# Changing a nanobody against a bacterial peptidoglycan endopeptidase

The target was a bacterial peptidoglycan endopeptidase, possibly a single domain of it.

Target sequence: MSNDAVDRARSLIGTRFRAQGRDPQLGLDCLGLAMIAHCIDGAKIRRDYRLSGDHRRELMAGLASGFRRVPPSQQRAGDLMLIRVATDQYHLAVRTPAGFVHADARRGVVETPGPPAWSVVATYRRRVRAIRGNS

Starting nanobody, numbered sequentially along the chain: QVQLQESGGGLVQAGGSLRLSCAASGSSGTFVMAGWYRQAPGKQREFVAISYEEFTVYAGSVKGRFTISRDNAKNTVYLQMNSLEPEDTAVYYCNVQQNDVDYWGQGTQVTVSA

Predicted complex (target, then binder):
């Protein structure tokens, strides 16, 4: 397949920002965007998680079964980037061929060209097994 | 083992409607995501619509014309396609995701004549 996560993320461009937002019609934050783009099972993730303080560690541990960490030299479109925007404050973004899609507090869900202005501290790739229905 | 069976494709005139169905068997639960993708000859497969939990998301080119829905009792995903245009001509693939596994159907052809 081409890049299904990129396609899903791009289909959300224009969505309002909403802290703790999970409903694409009402607004999304960066976790809500990541969950839809990568089809993360919401039943396995507490929806009130935040990407600051101790919650970041718990969130990333909860995602671990569905993603693997990727070295910076192997980053590709579709990967989920963890970005440090201030001391102990983090955001998630979906890498695209042109840049990245993220939920910006002022602009909502947008695609920004090129690499993020802040440090990318980790990159994660969705682990998905393809299985034929009759095997 | 999840098996997907698509149906409902065919030849239709521009402006017409079709309803695609995707019946899933061998599943032991609700899918996190169920969706439709399409691929026209010589093009990359493209996103059409997904049903993710209680939400739906559509590609811009089909918003307002296509509707995805689920019938969990029948373990079936639908794509209602209205106001069809020749540009909608493609093989449509059903896709579901459960427990970090992607399952894909074999596709159903939709051909929209001018």
């Amino acid at each position: 397949m081409s890049n299904d996560a990129v396609d899903r993320a791009r289909s959300l461009i224009g969505t309002r920002f909403r802290a703790q937002g999970r409903d694409p019609q009402l607004g999304l934050d960066c976790l809500g965007l990541a969950m839809i783009a990568h089809c993360i099972d919401g039943a396995k993730i507490r929806r009130d998680y935040r990407l600051s303080g101790d919650h970041r560690r718990e969130l990333m541990a909860g995602l671990a079964s569905g993603f693997r960490r990727v070295p910076p030299s192997q980053q590709r479109a579709g990967d989920l980037m963890l970005i440090r925007v201030a001391t102990d404050q983090y955001h998630l973004a979906v890498r695209t061929p042109a840049g990245f899609v993220h939920a910006d507090a002022r602009r909502g869900v947008v695609e920004t060209p090129g690499p993020p202005a802040w440090s990318v501290v980790a990159t994660y790739r969705r682990r998905v097994r393809a299985i034929r229905g009759n095997s | 083992q999840v098996q997907l069976q698509e149906s409902g494709g065919g030849l239709v005139q521009a402006g017409g409607s079709l309803r695609l169905s995707c019946a899933a068997s061998g599943s032991s639960g609700t899918f996190v995501m169920a969706g439709w993708y399409r691929q026209a000859p010589g093009k990359q497969r493209e996103f059409v619509a997904i049903s993710y939990e209680e939400f739906t998301v559509y590609a811009g080119s089909v918003k307002g014309r296509f509707t995805i829905s689920r019938d969990n009792a029948k373990n079936t995903v639908y794509l209602q396609m209205n106001s069809l245009e020749p540009e909608d001509t493609a093989v449509y693939y059903c896709n579901v995701q459960q427990n970090d596994v992607d399952y894909w159907g074999q596709g159903t052809q939709v051909t929209v004549s001018a």

Every structure and binding outcome here came from computation, not experiment.

## Round 1: E53R and D100E

Binder Glu53, in CDR2, hydrogen-bonded to the target's Gly42 backbone but lay near the like-charged Asp41. Binder Asp100, in CDR3, formed a salt bridge with target Arg126 and paired backbones with Arg129.

With E53R and D100E, the binder was likely on par with the starting design, which remained the incumbent. Glu100 kept the aspartate's contacts, while Arg53 found no stable partner. Relief from repulsion may have been offset by the lost hydrogen bond.

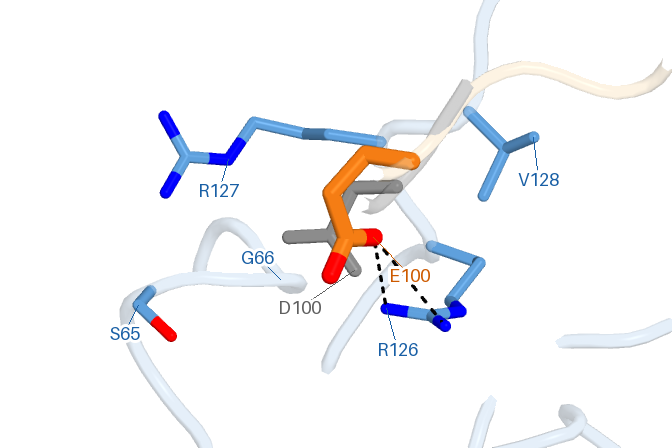
D100E near target Arg126, Arg127 and Val128, with the old side chain gray, the new one orange and target residues blue. Throughout, dashed lines are the polar contacts of just the one model drawn; some don't hold up in repeat predictions, and the text doesn't count them.

## Round 2: E53Y and D100F

The same acids, facing target Asp41 and Arg126, became aromatic.

There was reason to expect that E53Y and D100F made binding weaker, and neither was kept. Tyr53 hydrogen-bonded to target Asp41 and the Gly42 backbone, and binder Gln97 gained contact with target Cys39. However, Phe100 merely rested against target Gly66, without the salt bridge or backbone pairing, and binder Asp102 lost its hold on target Val128 and Arg129. A loosened CDR3 was the probable cost.

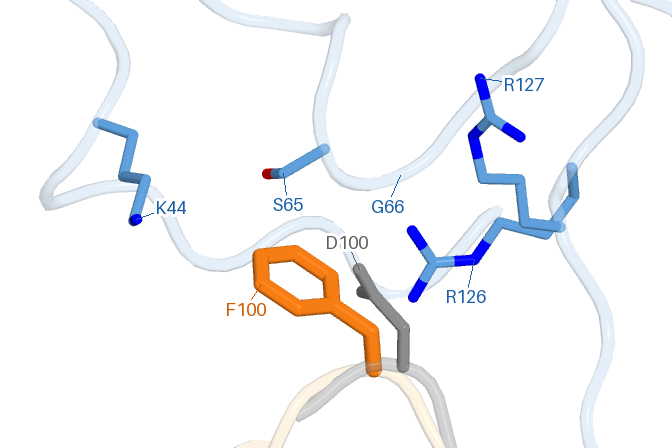
D100F near target Lys44, Gly66 and Arg126.

## Round 3: E53N and F55E

Both changes lay in CDR2, where Glu53 bonded to target Gly42 and Phe55 lay against the target loop of Arg22, Asp23 and Pro24.

Predicted binding, given E53N and F55E, dropped sharply, and the incumbent stayed. The model could not place the variant reliably. A new acid near target Asp23 may have been repelled, although the two effects could not be separated.

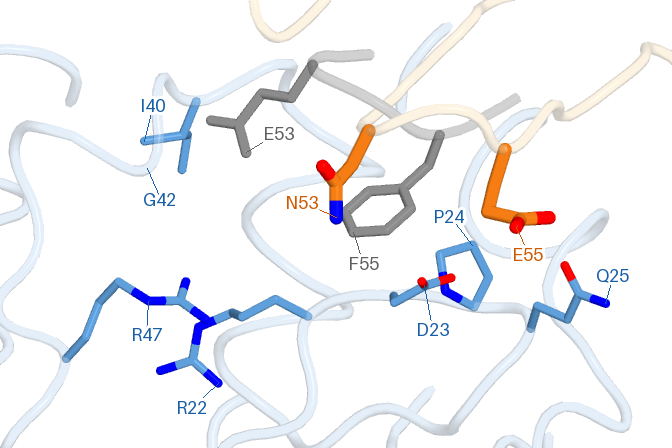
F55E and E53N near target Arg22, Asp23, Pro24 and Gly42.

## Round 4: Y52D and D102N

Binder Tyr52, in CDR2, covered target Met35, Ile36 and Cys39 and hydrogen-bonded to the Ile40 backbone. Binder Asp102, in CDR3, touched target Val128 and paired backbones with Arg129 and Ile131.

With Y52D and D102N, modelled binding suffered badly, and both were discarded. No dependable complex emerged. Putting a short, charged side chain on a hydrophobic patch seemed more damaging than the conservative change at 102.

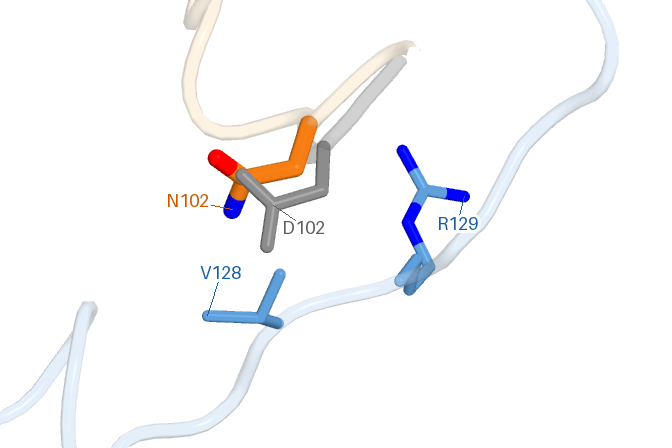
D102N near target Val128 and Arg129, with the variant laid onto the earlier design's pose.

## Round 5: F55T and D102L

Binder Phe55, against target Arg22 through Pro24, became smaller. Binder Asp102, beside target Val128 and paired with Arg129 and Ile131, became nonpolar.

F55T and D102L gave what was likely a far better binder, and it became the incumbent. Thr55 touched only target Pro24. Leu102 preserved the backbone pairing and contacted target Ala130 instead of Val128. Binder Gln97 also moved its hydrogen bond from target Arg126 to the Cys39 backbone. An uncharged residue may have suited the paired strand, or a smaller one may have let CDR2 settle; neither change could be credited alone.

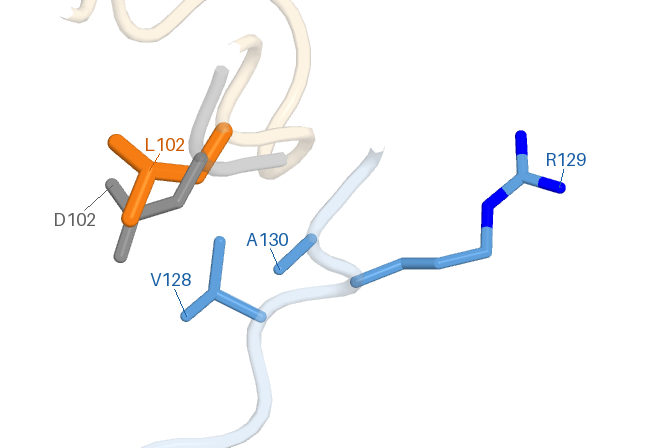
D102L near target Val128, Arg129 and Ala130.

## Round 6: I50Q and Y52F

Binder Ile50, in CDR2, leaned on target Arg8. Binder Tyr52 covered target Met35, Ile36, Cys39 and now Ile40, still bonding to that residue's backbone.

There was reason to expect that I50Q and Y52F made binding much weaker, so the incumbent stood. The variant's placement was uncertain. Phenylalanine lacks tyrosine's hydrogen-bonding hydroxyl, and glutamine made a nonpolar contact polar. Either could have been responsible.

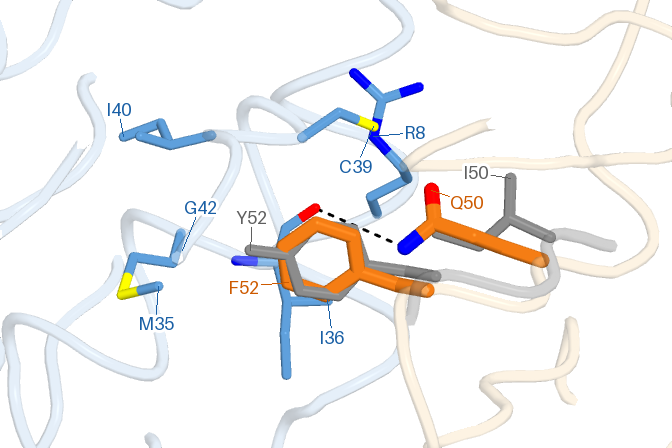
Y52F and I50Q near target Arg8, Ile36, Cys39 and Ile40.

## Round 7: M33S and D100E

Binder Met33, in CDR1, touched target Cys39. In this incumbent, binder Asp100 formed salt bridges with target Lys44 and Arg126 and paired backbones with Arg129.

Predicted binding, given M33S and D100E, rose, and both changes were carried forward. Ser33 and Glu100 had the same partners as their predecessors, so the contacts did not explain the gain. Less crowding at Cys39 or better reach toward the basic residues was possible, although D100E had brought no evident gain alongside E53R.

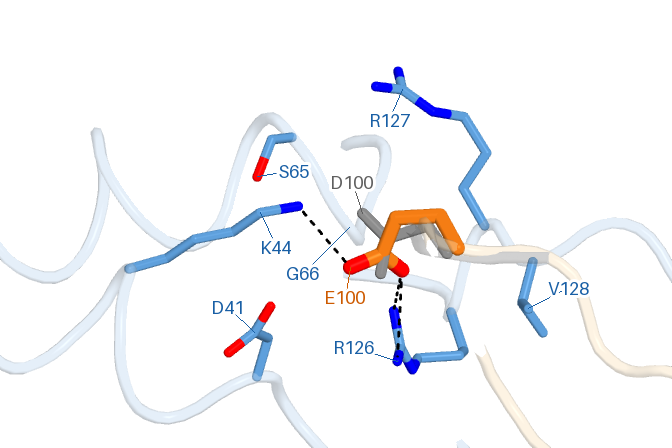
D100E near target Lys44, Arg126 and Val128.

## Round 8: T30I and T55V

Binder Thr30, in CDR1, had no lasting contact with the target, while Thr55 touched target Pro24.

With T30I and T55V, computed binding was essentially unaffected, and neither was adopted. Ile30 also stayed clear of the target, and Val55 added contact with target Asp23. Valine resembles threonine in shape, which suggested that the hydroxyl at 55 mattered little.

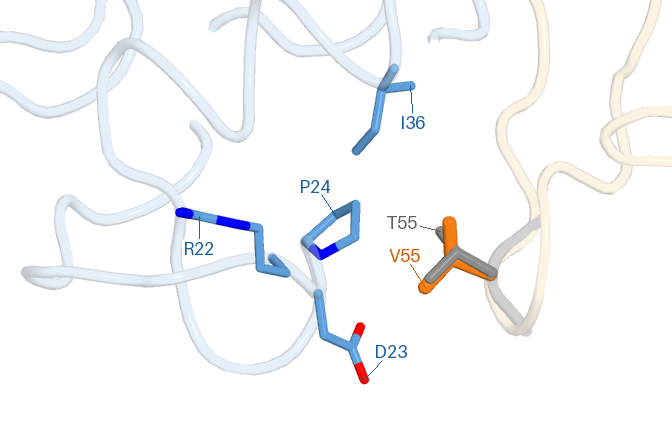
T55V near target Asp23 and Pro24.

## Round 9: Y52F and Y103D

Binder Tyr52 lay on the target patch around Ile36 and bonded to the Ile40 backbone. Binder Tyr103, in CDR3, rested on target Ile131.

Y52F and Y103D gave what was likely a far poorer binder than the incumbent, which was retained. No trustworthy arrangement was found. A second such result with Phe52 pointed toward the missing hydroxyl, though an acid beside Ile131 might also have hurt.

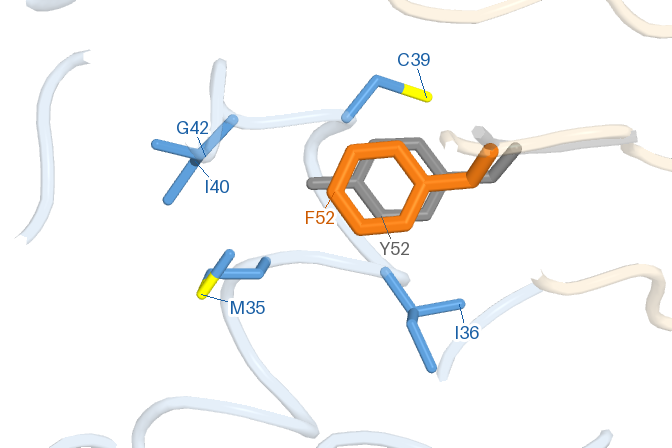
Y52F near target Met35, Ile36, Cys39 and Ile40.

## Round 10: Y52D and Y103E

The same binder tyrosines, on the target's Ile36 patch and on Ile131, both became acids.

There was reason to expect that Y52D and Y103E made binding far weaker, and they were set aside. The model again settled on no clear complex. Both changes traded a ring for a charge against nonpolar surface, and the loss was plausibly greater at 52, with its broader footprint.

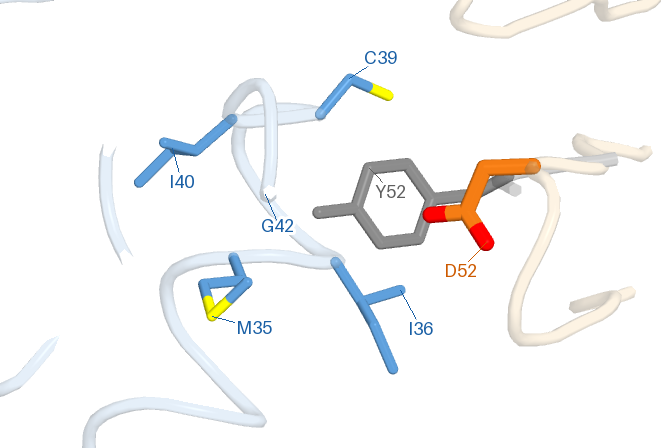
Y52D near target Met35, Ile36, Cys39 and Ile40, with the variant laid onto the earlier design's pose.

## Round 11: S33F and V101D

Binder Ser33 touched target Cys39, and binder Val101, in CDR3, lay against target Ile131.

Predicted binding, given S33F and V101D, dropped steeply, leaving the incumbent in place. The variant could not be positioned with confidence. Phenylalanine may have crowded Cys39, and aspartate would pay to shed water against Ile131.

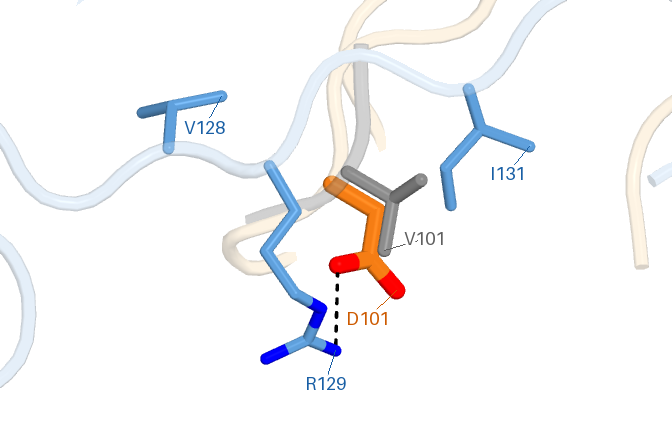
V101D near target Val128, Arg129 and Ile131.

## Round 12: V32T and Q97E

Binder Val32, in CDR1, touched target Asp41. Binder Gln97, in CDR3, hydrogen-bonded to the target's Cys39 backbone.

With V32T and Q97E, modelled binding suffered greatly, and neither was kept. Thr32 still touched Asp41. Glu97 gave up the backbone bond for a salt bridge with target Arg126, while binder Glu100 lost that arginine and hydrogen-bonded to target Ser65. The new acid seemed to compete for an existing partner, so its salt bridge added no net pairing.

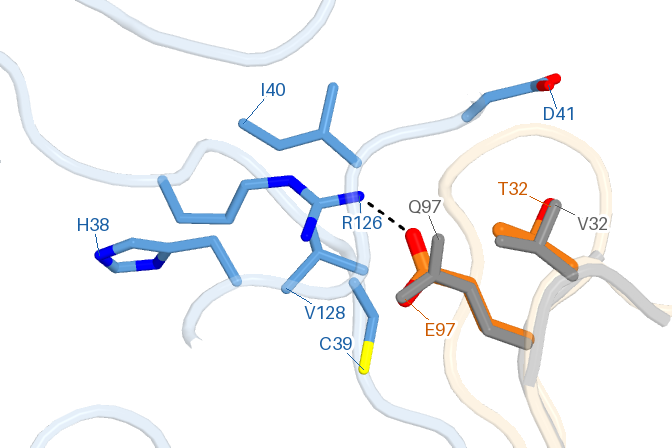
Q97E and V32T near target Cys39, Asp41 and Arg126.

## Round 13: S33A and L102A

Binder Ser33 touched target Cys39, while Leu102 held target Arg129 and Ile131 through its backbone.

With S33A and L102A, the binder was likely on par with the incumbent, which stayed. Both alanines preserved those contacts. Apparently neither serine's hydroxyl nor leucine's bulk was needed, so any benefit from D102L may have come from removing aspartate.

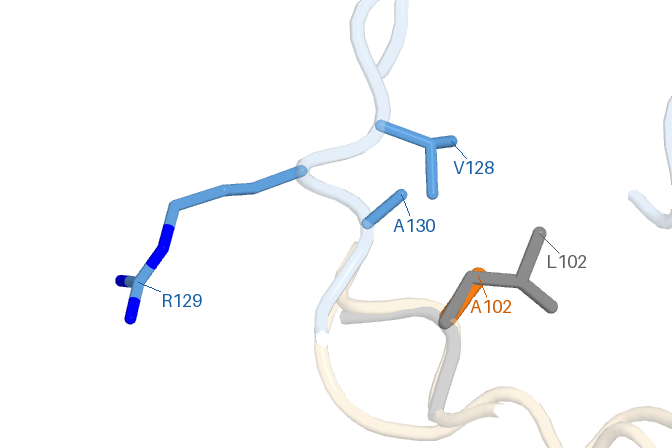
L102A near target Val128, Arg129 and Ala130.

## Round 14: Y52I and E100H

Binder Tyr52 covered the target's Ile36 patch and bonded to Ile40. Binder Glu100 formed salt bridges with target Lys44 and Arg126.

There was reason to expect that Y52I and E100H made binding much weaker, and both were dropped. No reliable binding geometry appeared. Isoleucine offers no hydroxyl and histidine no negative charge, so two anchors were probably lost together.

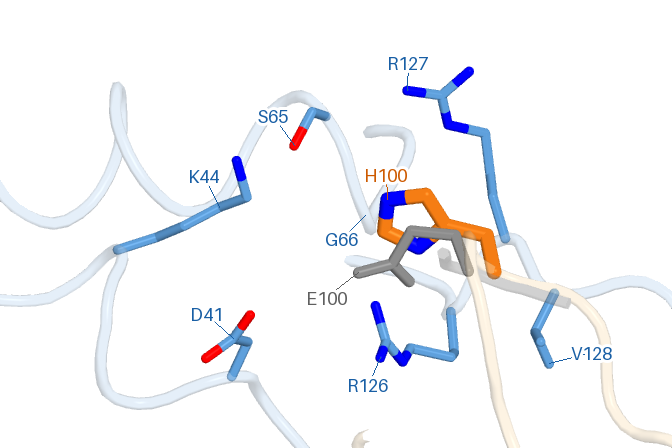
E100H near target Lys44, Arg126 and Val128.

## Round 15: Y52V and E53L

Binder Tyr52 and Glu53 hydrogen-bonded to the target backbone at Ile40 and Gly42 respectively, with the tyrosine also covering the Ile36 patch.

Predicted binding, given Y52V and E53L, fell a long way, and the incumbent held. Val52 reached only target Ile36 and Cys39, while Leu53 lay on Met35 and Ile36. Both hydrogen bonds were gone, and nonpolar contact alone apparently could not replace them.

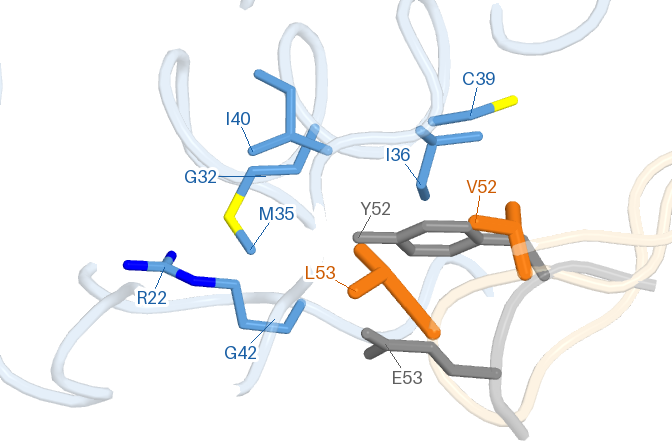
Y52V and E53L near target Met35, Ile36, Cys39 and Gly42.

## Round 16: I50L and Y103E

Binder Ile50 leaned on target Arg8, and binder Tyr103 on target Ile131.

With I50L and Y103E, computed binding was about unchanged, and the incumbent was kept. Leu50 retained Arg8 and added target Cys39, while Glu103 still touched Ile131, perhaps through its methylene groups. This tolerance suggested that Y52D had caused most of the loss in round 10.

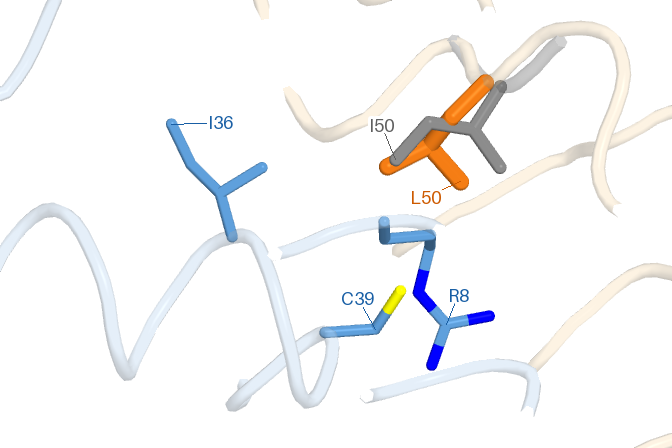
I50L near target Arg8, Ile36 and Cys39.

## The final design

The best design came from round 7 and carried M33S, F55T, D100E and D102L. It was predicted to bind far better than the start, with a confidently modelled interface.

Final sequence: QVQLQESGGGLVQAGGSLRLSCAASGSSGTFVSAGWYRQAPGKQREFVAISYEETTVYAGSVKGRFTISRDNAKNTVYLQMNSLEPEDTAVYYCNVQQNEVLYWGQGTQVTVSA

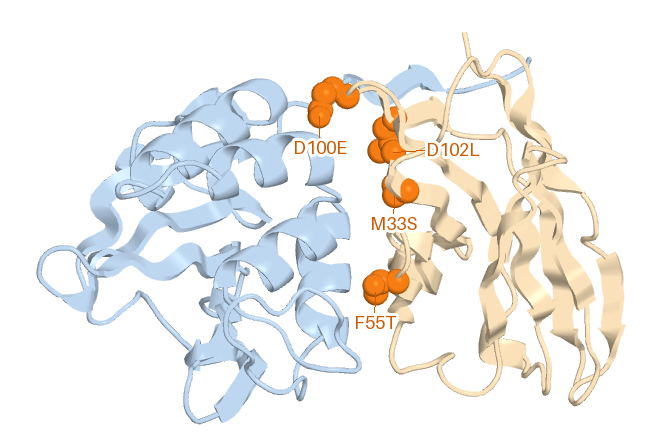
The whole final complex, with the target pale blue, the binder pale orange and side chains that differ from the start as orange spheres.

## What this target wants from a binder

The predictions favored tyrosine at binder position 52, with a ring for target Met35, Ile36 and Cys39 and a hydroxyl for the Ile40 backbone. Every variant replacing it fared far worse, although each carried a second change.

In CDR3, they favored an acid at 100 facing target Lys44 and Arg126, neutral glutamine at 97, and backbone pairing with target Arg129 and Ile131. Leucine or alanine served at 102, and nonpolar Val101 lay against Ile131. Small residues suited binder position 33, threonine or valine suited 55, and isoleucine or leucine suited 50. Binder framework residues Tyr37, Arg45 and Phe47 engaged the target's N-terminal region, and Trp104 extended the backbone pairing, but these went untested.

With the caution that changes always came in pairs, the predictions argued against acids at binder positions 52, 55, 97 and 101, a bulky ring at 33, and loss of the negative charge at 100.